The target is a STAS/SEC14 domain-containing protein from Cytophagales, possibly a single domain of it, and the binder is a nanobody, numbered sequentially along its chain.

Target sequence: MTHYPKECLKDVKVYFEIEAAADNDWITVHWQGFQKIERSKAGMLKELEVIKATGRTKVLNYNTAIKGPYPVGIDKWIAEEWLPKAASLGLKHAATIVSSNIFASLSAEQTEMAFDGGITYKNFEDEGAAIRWLSSV

Starting design: QVQLQESGGGLVQAGGSLRLSCAASGSVSGIQVGGWYRQAPGKQREFVAISYFFMTKYAGSVKGRFTISRDNAKNTVYLQMNSLEPEDTAVYYCNVVIDNKRYWGQGTQVTVSA

Structure prediction before any mutation:
Amino acid sequence: MTHYPKECLKDVKVYFEIEAAADNDWITVHWQGFQKIERSKAGMLKELEVIKATGRTKVLNYNTAIKGPYPVGIDKWIAEEWLPKAASLGLKHAATIVSSNIFASLSAEQTEMAFDGGITYKNFEDEGAAIRWLSSV
Amino acid sequence: QVQLQESGGGLVQAGGSLRLSCAASGSVSGIQVGGWYRQAPGKQREFVAISYFFMTKYAGSVKGRFTISRDNAKNTVYLQMNSLEPEDTAVYYCNVVIDNKRYWGQGTQVTVSA
Repeated sequence: MTHYPKECLKDVKVYFEIEAAADNDWITVHWQGFQKIERSKAGMLKELEVIKATGRTKVLNYNTAIKGPYPVGIDKWIAEEWLPKAASLGLKHAATIVSSNIFASLSAEQTEMAFDGGITYKNFEDEGAAIRWLSSV
Repeated sequence: QVQLQESGGGLVQAGGSLRLSCAASGSVSGIQVGGWYRQAPGKQREFVAISYFFMTKYAGSVKGRFTISRDNAKNTVYLQMNSLEPEDTAVYYCNVVIDNKRYWGQGTQVTVSA
């Protein structure tokens, strides 16, 4: 499996970290701190680079260290720009680990979502559950 | 402490529009999740809309008519309600997550007359 060495994005502090380790078949991403539109876009564009470089079809996101609000407008950009590109590069599954209160706020029927191009997205509060799911698909 | 102030409810004729606001004040680092629920008399509270990161979801009964949005600078979540129907009559509650803690508003009445 093609690997990708750990890479961080920072300004004052690291806000994004990405790696495709040799011992699994997914891309691991850690988001940290306050996320502004520019940071969120920079990290997600880096995800596309790593998907293309490795050919991996799975992403594991850790969002539990994010502080403050998500940027207004990032959802539209993800839906209209990022998701179509990720799908064209072969992404199939994305798991995201969130805090328990964020997870509880999501509707019971919406722990798993399917997007155009065949991407399945699923939120988890438990890391073990996220890893088991990614290993099963 | 976080305090939520809901506003924008009231009486409107069928086909009309209302915009609900839910402003968070106090020790607020920013809204991580914004959501709206409603409860009609004698019924269970039901999901209306949620906005989390890139995920926006609506109840089937309001999809295409309602829009959730937010203003991070004002720590405010909005619900734009268009093409209102009598069955939309309910008390509307905002629900937000701030600093990984969940808060409920006190509710605002929306009444849609035929």

All structures and binding effects here come from computed models, with nothing measured.

The nanobody's CDR2 loop sets Tyr52, Phe53, Phe54 and Met55 against a largely hydrophobic target surface that includes Tyr70, Ile74, Ile78, Leu106, Met113, Phe115 and Tyr121. CDR1 meets the target's Ile102 and Ser105, CDR3 reaches its Ser99 and Asn101, and framework Asn72 hydrogen-bonds to the backbone of target Tyr70. Each step makes one change to the best design so far, initially this one.

What does aspartate in place of Tyr52, in CDR2, do?

Prediction: It is predicted to weaken binding. The tyrosine hydrogen-bonds to target Tyr70 and lies against Ile102 and Leu106, whereas aspartate keeps only a contact with Tyr70. A short, charged group probably suits this greasy site poorly, and a new bond from binder Thr56 to target Asp75 does not compensate.

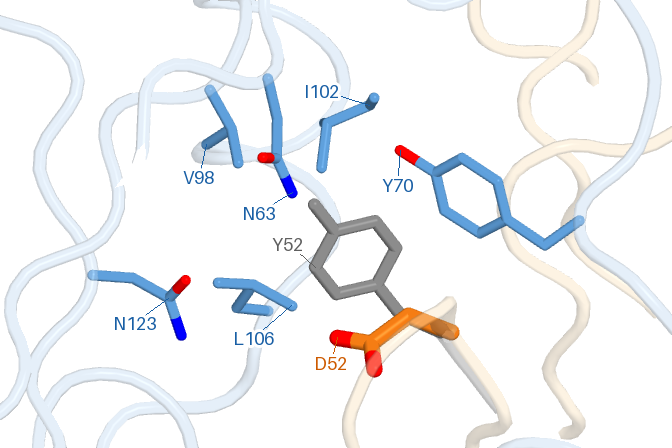
Aspartate (orange) in place of Tyr52 (gray), with target residues in blue, including Tyr70, Ile102 and Leu106. In every panel, a dashed line is a polar contact in that particular model; a bond that most other predictions lack is treated as absent in the text.

How does glutamine in place of Thr56, also in CDR2, fare?

Prediction: The change is predicted to be harmless but no help, so threonine stays. Threonine has no consistent target contact, and the longer glutamine only grazes target Asp75.

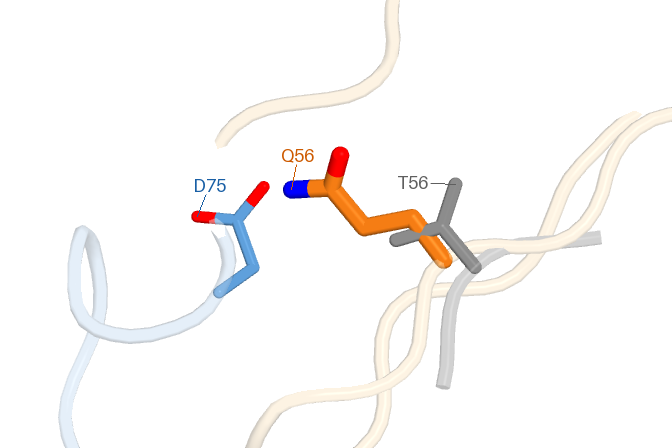
Glutamine in place of Thr56, with target Asp75.

What follows from tyrosine in place of Phe54 in CDR2?

Prediction: Predicted binding is about the same, and phenylalanine stays. Of its target partners Asp75, Ile78, Phe115 and Tyr121, tyrosine retains only Asp75, while binder Gln32 gains target Gly68. The contacts do not explain why these losses cost so little.

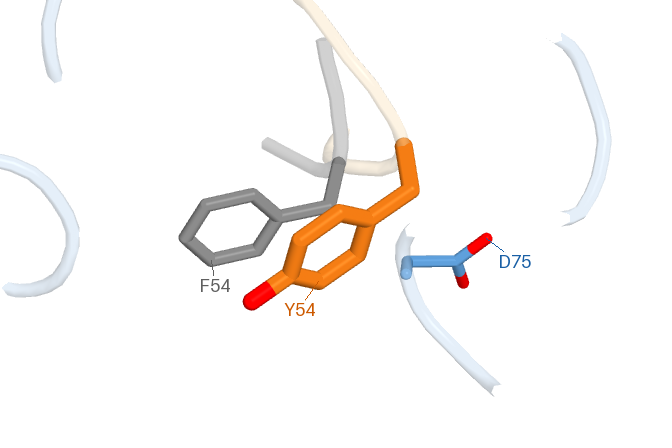
Tyrosine in place of Phe54, with target Asp75 and the old binder overlaid on the new pose.

What about leucine in place of Val97, in CDR3?

Prediction: This is predicted to destabilize the complex. Leucine adds target Ile102 to valine's contact with Asn101, but binder Gln32 loses Ile102 and binder Asn100 shifts its packing from target Ser99 to Asn101. The larger side chain may displace its neighbors.

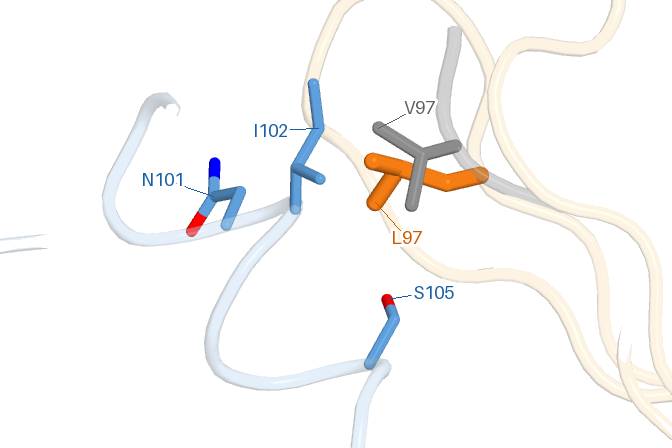
Leucine in place of Val97, with target Asn101, Ile102 and Ser105.

How does CDR1 respond to serine in place of Gly30?

Prediction: Serine is predicted to be very harmful. Glycine only brushes target Gly68 and Pro69, yet the variant cannot be placed reliably on the target. The loop may need a backbone shape that glycine adopts most easily.

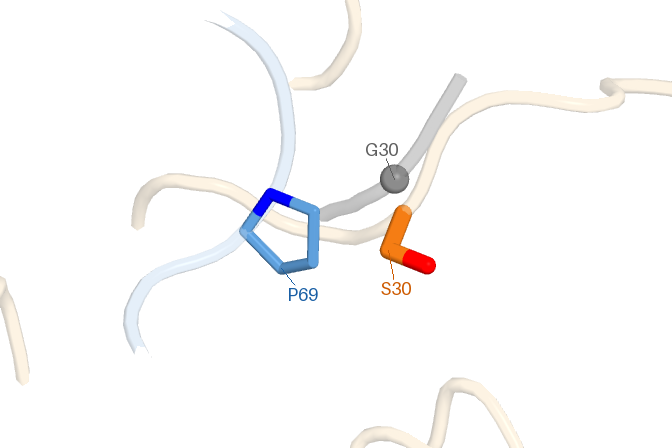
Serine in place of Gly30, with target Pro69.

What is the effect of glutamine in place of Arg102, in CDR3?

Prediction: It is predicted to be harmless, without earning a place. Both side chains skim target Asn101, Ala104 and Ser105, suggesting that the positive charge matters little.

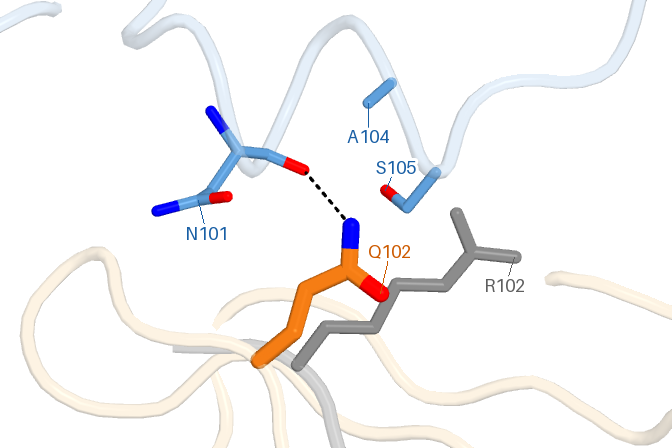
Glutamine in place of Arg102, with target Asn101, Ala104 and Ser105.

And leucine in place of Met55, in CDR2?

Prediction: Binding is predicted to hold steady, and methionine stays. Leucine keeps the contact with target Met113 and adds Tyr121, so either nonpolar side chain seems to serve.

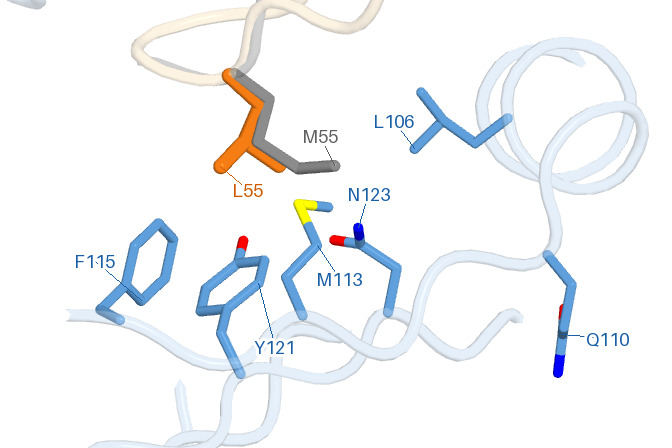
Leucine in place of Met55, with target residues including Met113, Phe115 and Tyr121.

What happens with tyrosine in place of Gln32, in CDR1?

Prediction: The change is predicted to destabilize the complex severely. Glutamine rests against target Ile102, while tyrosine yields no dependable arrangement to inspect. A rigid ring may be too bulky here.

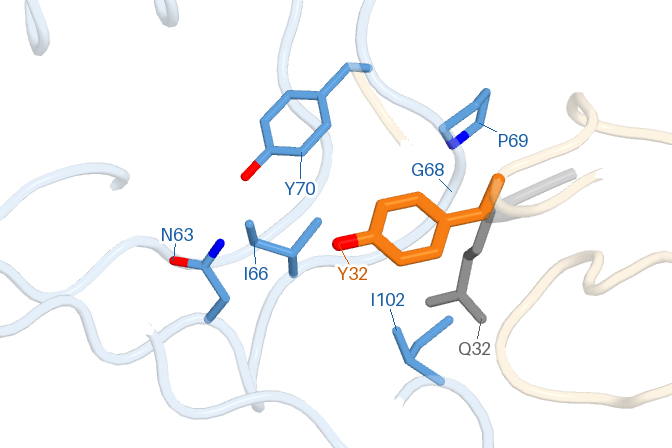
Tyrosine in place of Gln32, with target residues including Ile66, Tyr70 and Ile102.

How does methionine in place of Tyr52 compare?

Prediction: Methionine is predicted to weaken binding, and its placement is uncertain. It is nonpolar but has neither the ring nor the hydroxyl that tyrosine offers target Tyr70. Together with aspartate, this suggests that the site needs more than a hydrophobic filler.

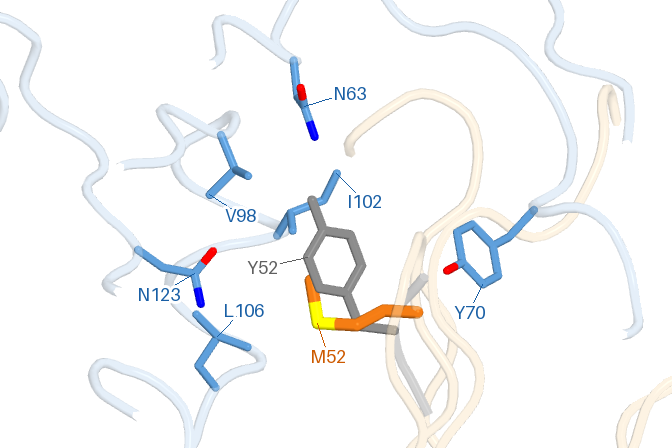
Methionine in place of Tyr52, with target residues including Tyr70, Ile102 and Leu106.

What does arginine in place of Gly30 bring?

Prediction: It is predicted to weaken binding greatly. The light touch on target Gly68 and Pro69 gives way to an unresolved interface. Since small serine also fares badly, bulk alone is an unlikely cause.

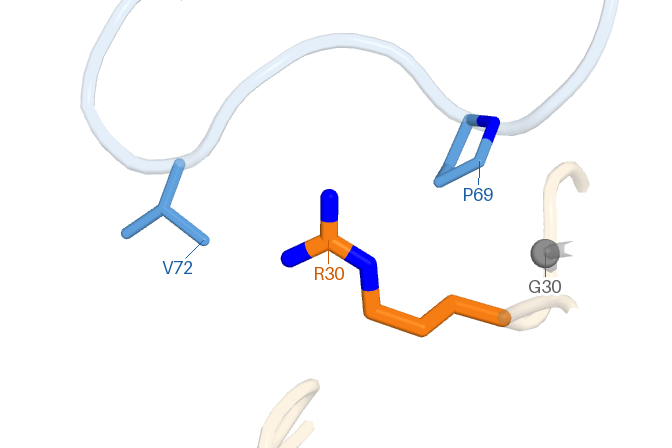
Arginine in place of Gly30, with target Pro69 and Val72.

What comes of aspartate in place of Asn95, at the base of CDR3?

Prediction: This is predicted to stabilize the complex, and it is carried forward in the best design so far. Both residues only graze target Ser105, so the benefit is probably indirect. The backbone of binder Met55 gains a hydrogen bond to target Gln110 and binder Arg102 settles against Ser105, although binder Val97 loses target Asn101.

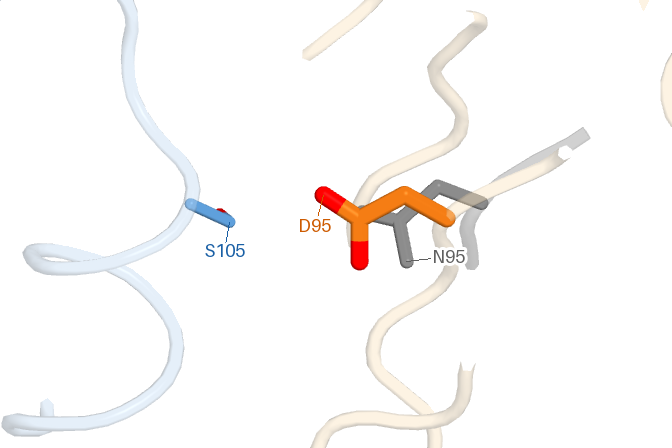
Aspartate in place of Asn95, with target Ser105.

With Asp95 present, what does tyrosine in place of Phe54 do?

Prediction: Here it is predicted to be harmful. Tyrosine keeps target Asp75 and Ile78 and hydrogen-bonds to Tyr121, but loses Phe115, while binder Met55 loses its bond to Gln110. The hydroxyl brings no net gain in either background, perhaps because it alters how the ring sits.

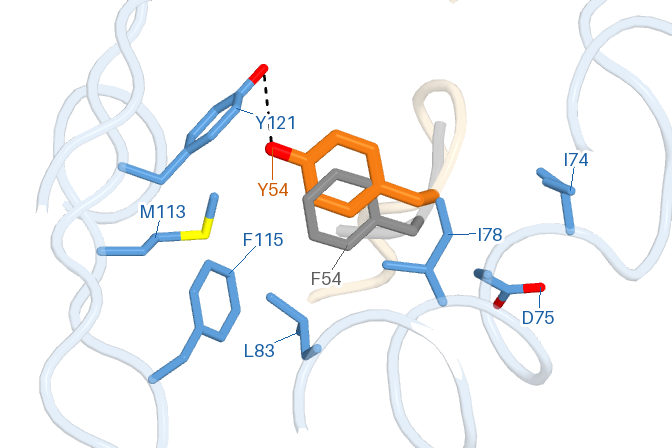
Tyrosine in place of Phe54, with target residues including Asp75, Ile78, Phe115 and Tyr121.

How does glycine in place of Ile50, in CDR2, turn out?

Prediction: It is predicted to leave binding much as it is, so isoleucine stays. Isoleucine now leans on target Gln110, which glycine scarcely reaches. New contacts from binder Tyr52 to target Val98 and binder Lys57 to target Met113 may offset the loss.

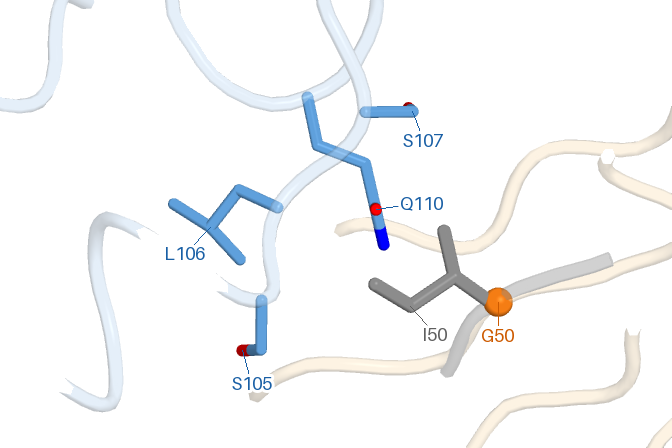
Glycine in place of Ile50, with target Ser105, Leu106, Ser107 and Gln110.

What about tyrosine in place of Arg102?

Prediction: The change is predicted to be neutral and is not kept. Tyrosine preserves the contacts with target Asn101 and Ser105 but drops arginine's hydrogen bond to the Ala104 backbone. Elsewhere, gains at target Ser105 and Glu109 may balance losses at Ile74 and Gln110.

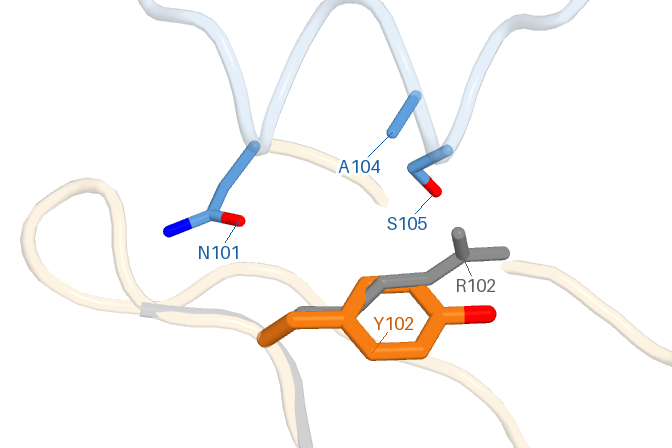
Tyrosine in place of Arg102, with target Asn101, Ala104 and Ser105.

What results from phenylalanine in place of Gly30?

Prediction: A large destabilization is predicted. Glycine sits just within reach of target Pro69, and with phenylalanine no reliable interface emerges, again consistent with a loop that depends on glycine.

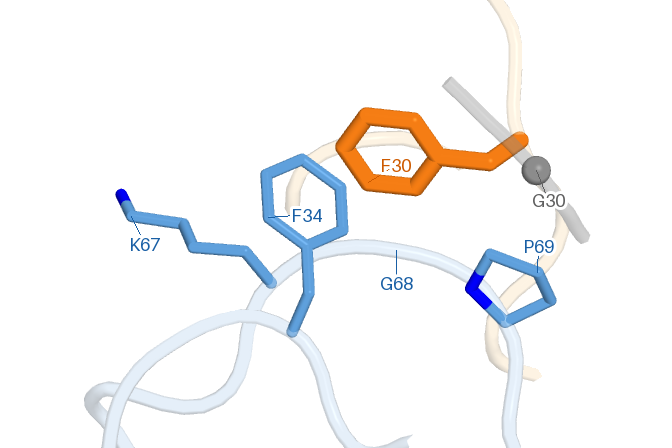
Phenylalanine in place of Gly30, with target Phe34, Lys67, Gly68 and Pro69.

How does arginine in place of Gly30 behave alongside Asp95?

Prediction: It is again predicted to be very harmful. This time arginine can be placed, and it meets target Pro69 more fully than glycine does. The contacts do not explain the penalty, which may lie in the loop's backbone.

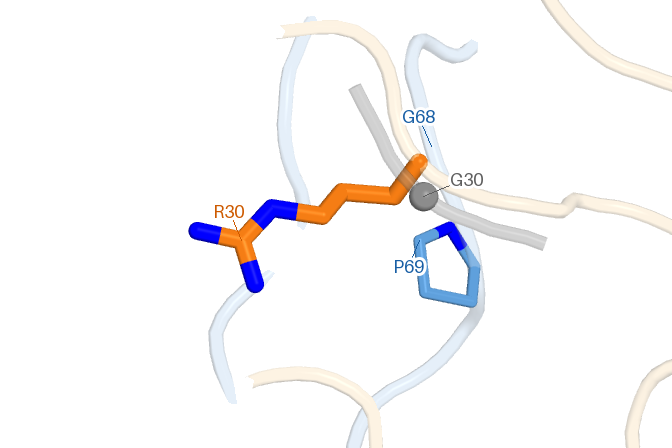
Arginine in place of Gly30, with target Gly68 and Pro69.

What is the effect of threonine in place of Val97?

Prediction: Threonine is predicted to weaken binding sharply, leaving the arrangement uncertain. Valine now touches target Ile102, and threonine has a similar shape but trades a methyl for a hydroxyl. Taken with leucine, this suggests that both size and nonpolar character matter.

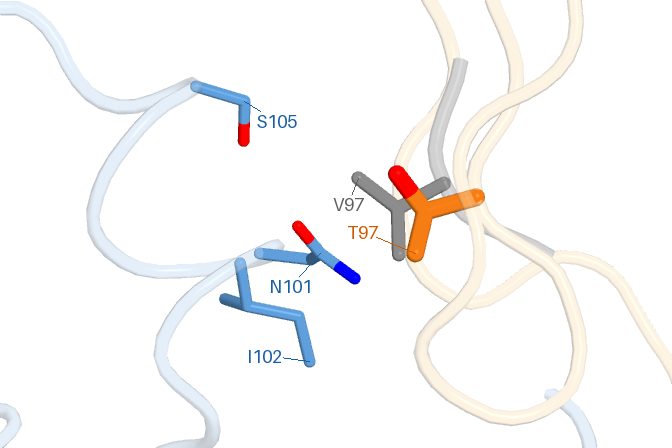
Threonine in place of Val97, with target Asn101, Ile102 and Ser105.

And what does valine in place of Ile50 do?

Prediction: It is predicted to strengthen binding and is kept. Valine retains the contact with target Gln110 and adds a hydrogen bond to it through its own backbone. One carbon fewer may allow a closer approach while preserving packing that glycine gives up.

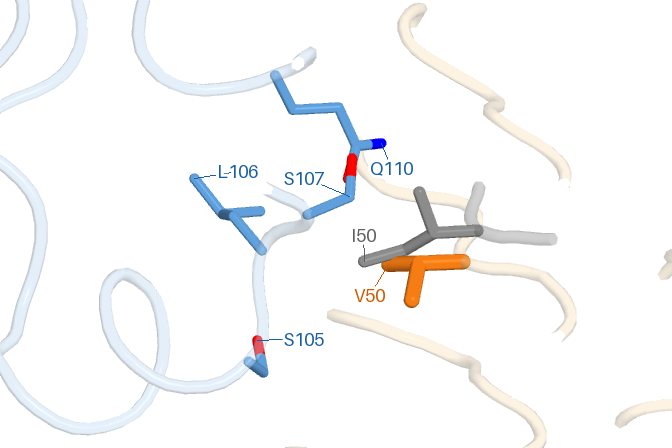
Valine in place of Ile50, with target Ser105, Leu106, Ser107 and Gln110.

The best design overall carries aspartate in place of Asn95 and valine in place of Ile50. It is predicted to bind much more strongly than the start, with moderate confidence in the modelled interface.

Final design: QVQLQESGGGLVQAGGSLRLSCAASGSVSGIQVGGWYRQAPGKQREFVAVSYFFMTKYAGSVKGRFTISRDNAKNTVYLQMNSLEPEDTAVYYCDVVIDNKRYWGQGTQVTVSA

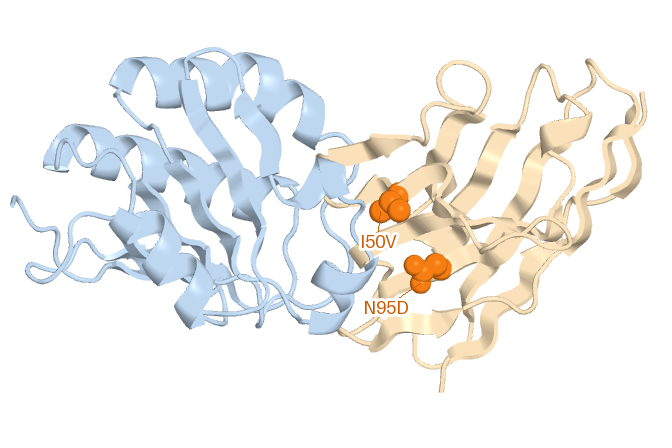
The final complex, with the target pale blue, the binder pale orange and the changed side chains as orange spheres.

The predictions favor an aromatic and nonpolar CDR2. Binder Tyr52 supplies a ring and hydroxyl for target Tyr70, Ile102 and Leu106, while Phe53 and Phe54 together cover target Ile74, Ile78, Phe115 and Tyr121. Methionine or leucine at binder position 55 suits target Met113.

Around that core, they favor compact valines at binder positions 50 and 97, facing target Gln110 and Ile102 respectively, along with aspartate at 95, glutamine at 32 and glycine at 30. Binder positions 56 and 102 tolerate the alternatives tried, without gain. The changes they argue against in the binder are replacing Gly30, putting tyrosine at 32, removing the ring at 52, adding a hydroxyl at 54 once Asp95 is present, and making position 97 larger or more polar.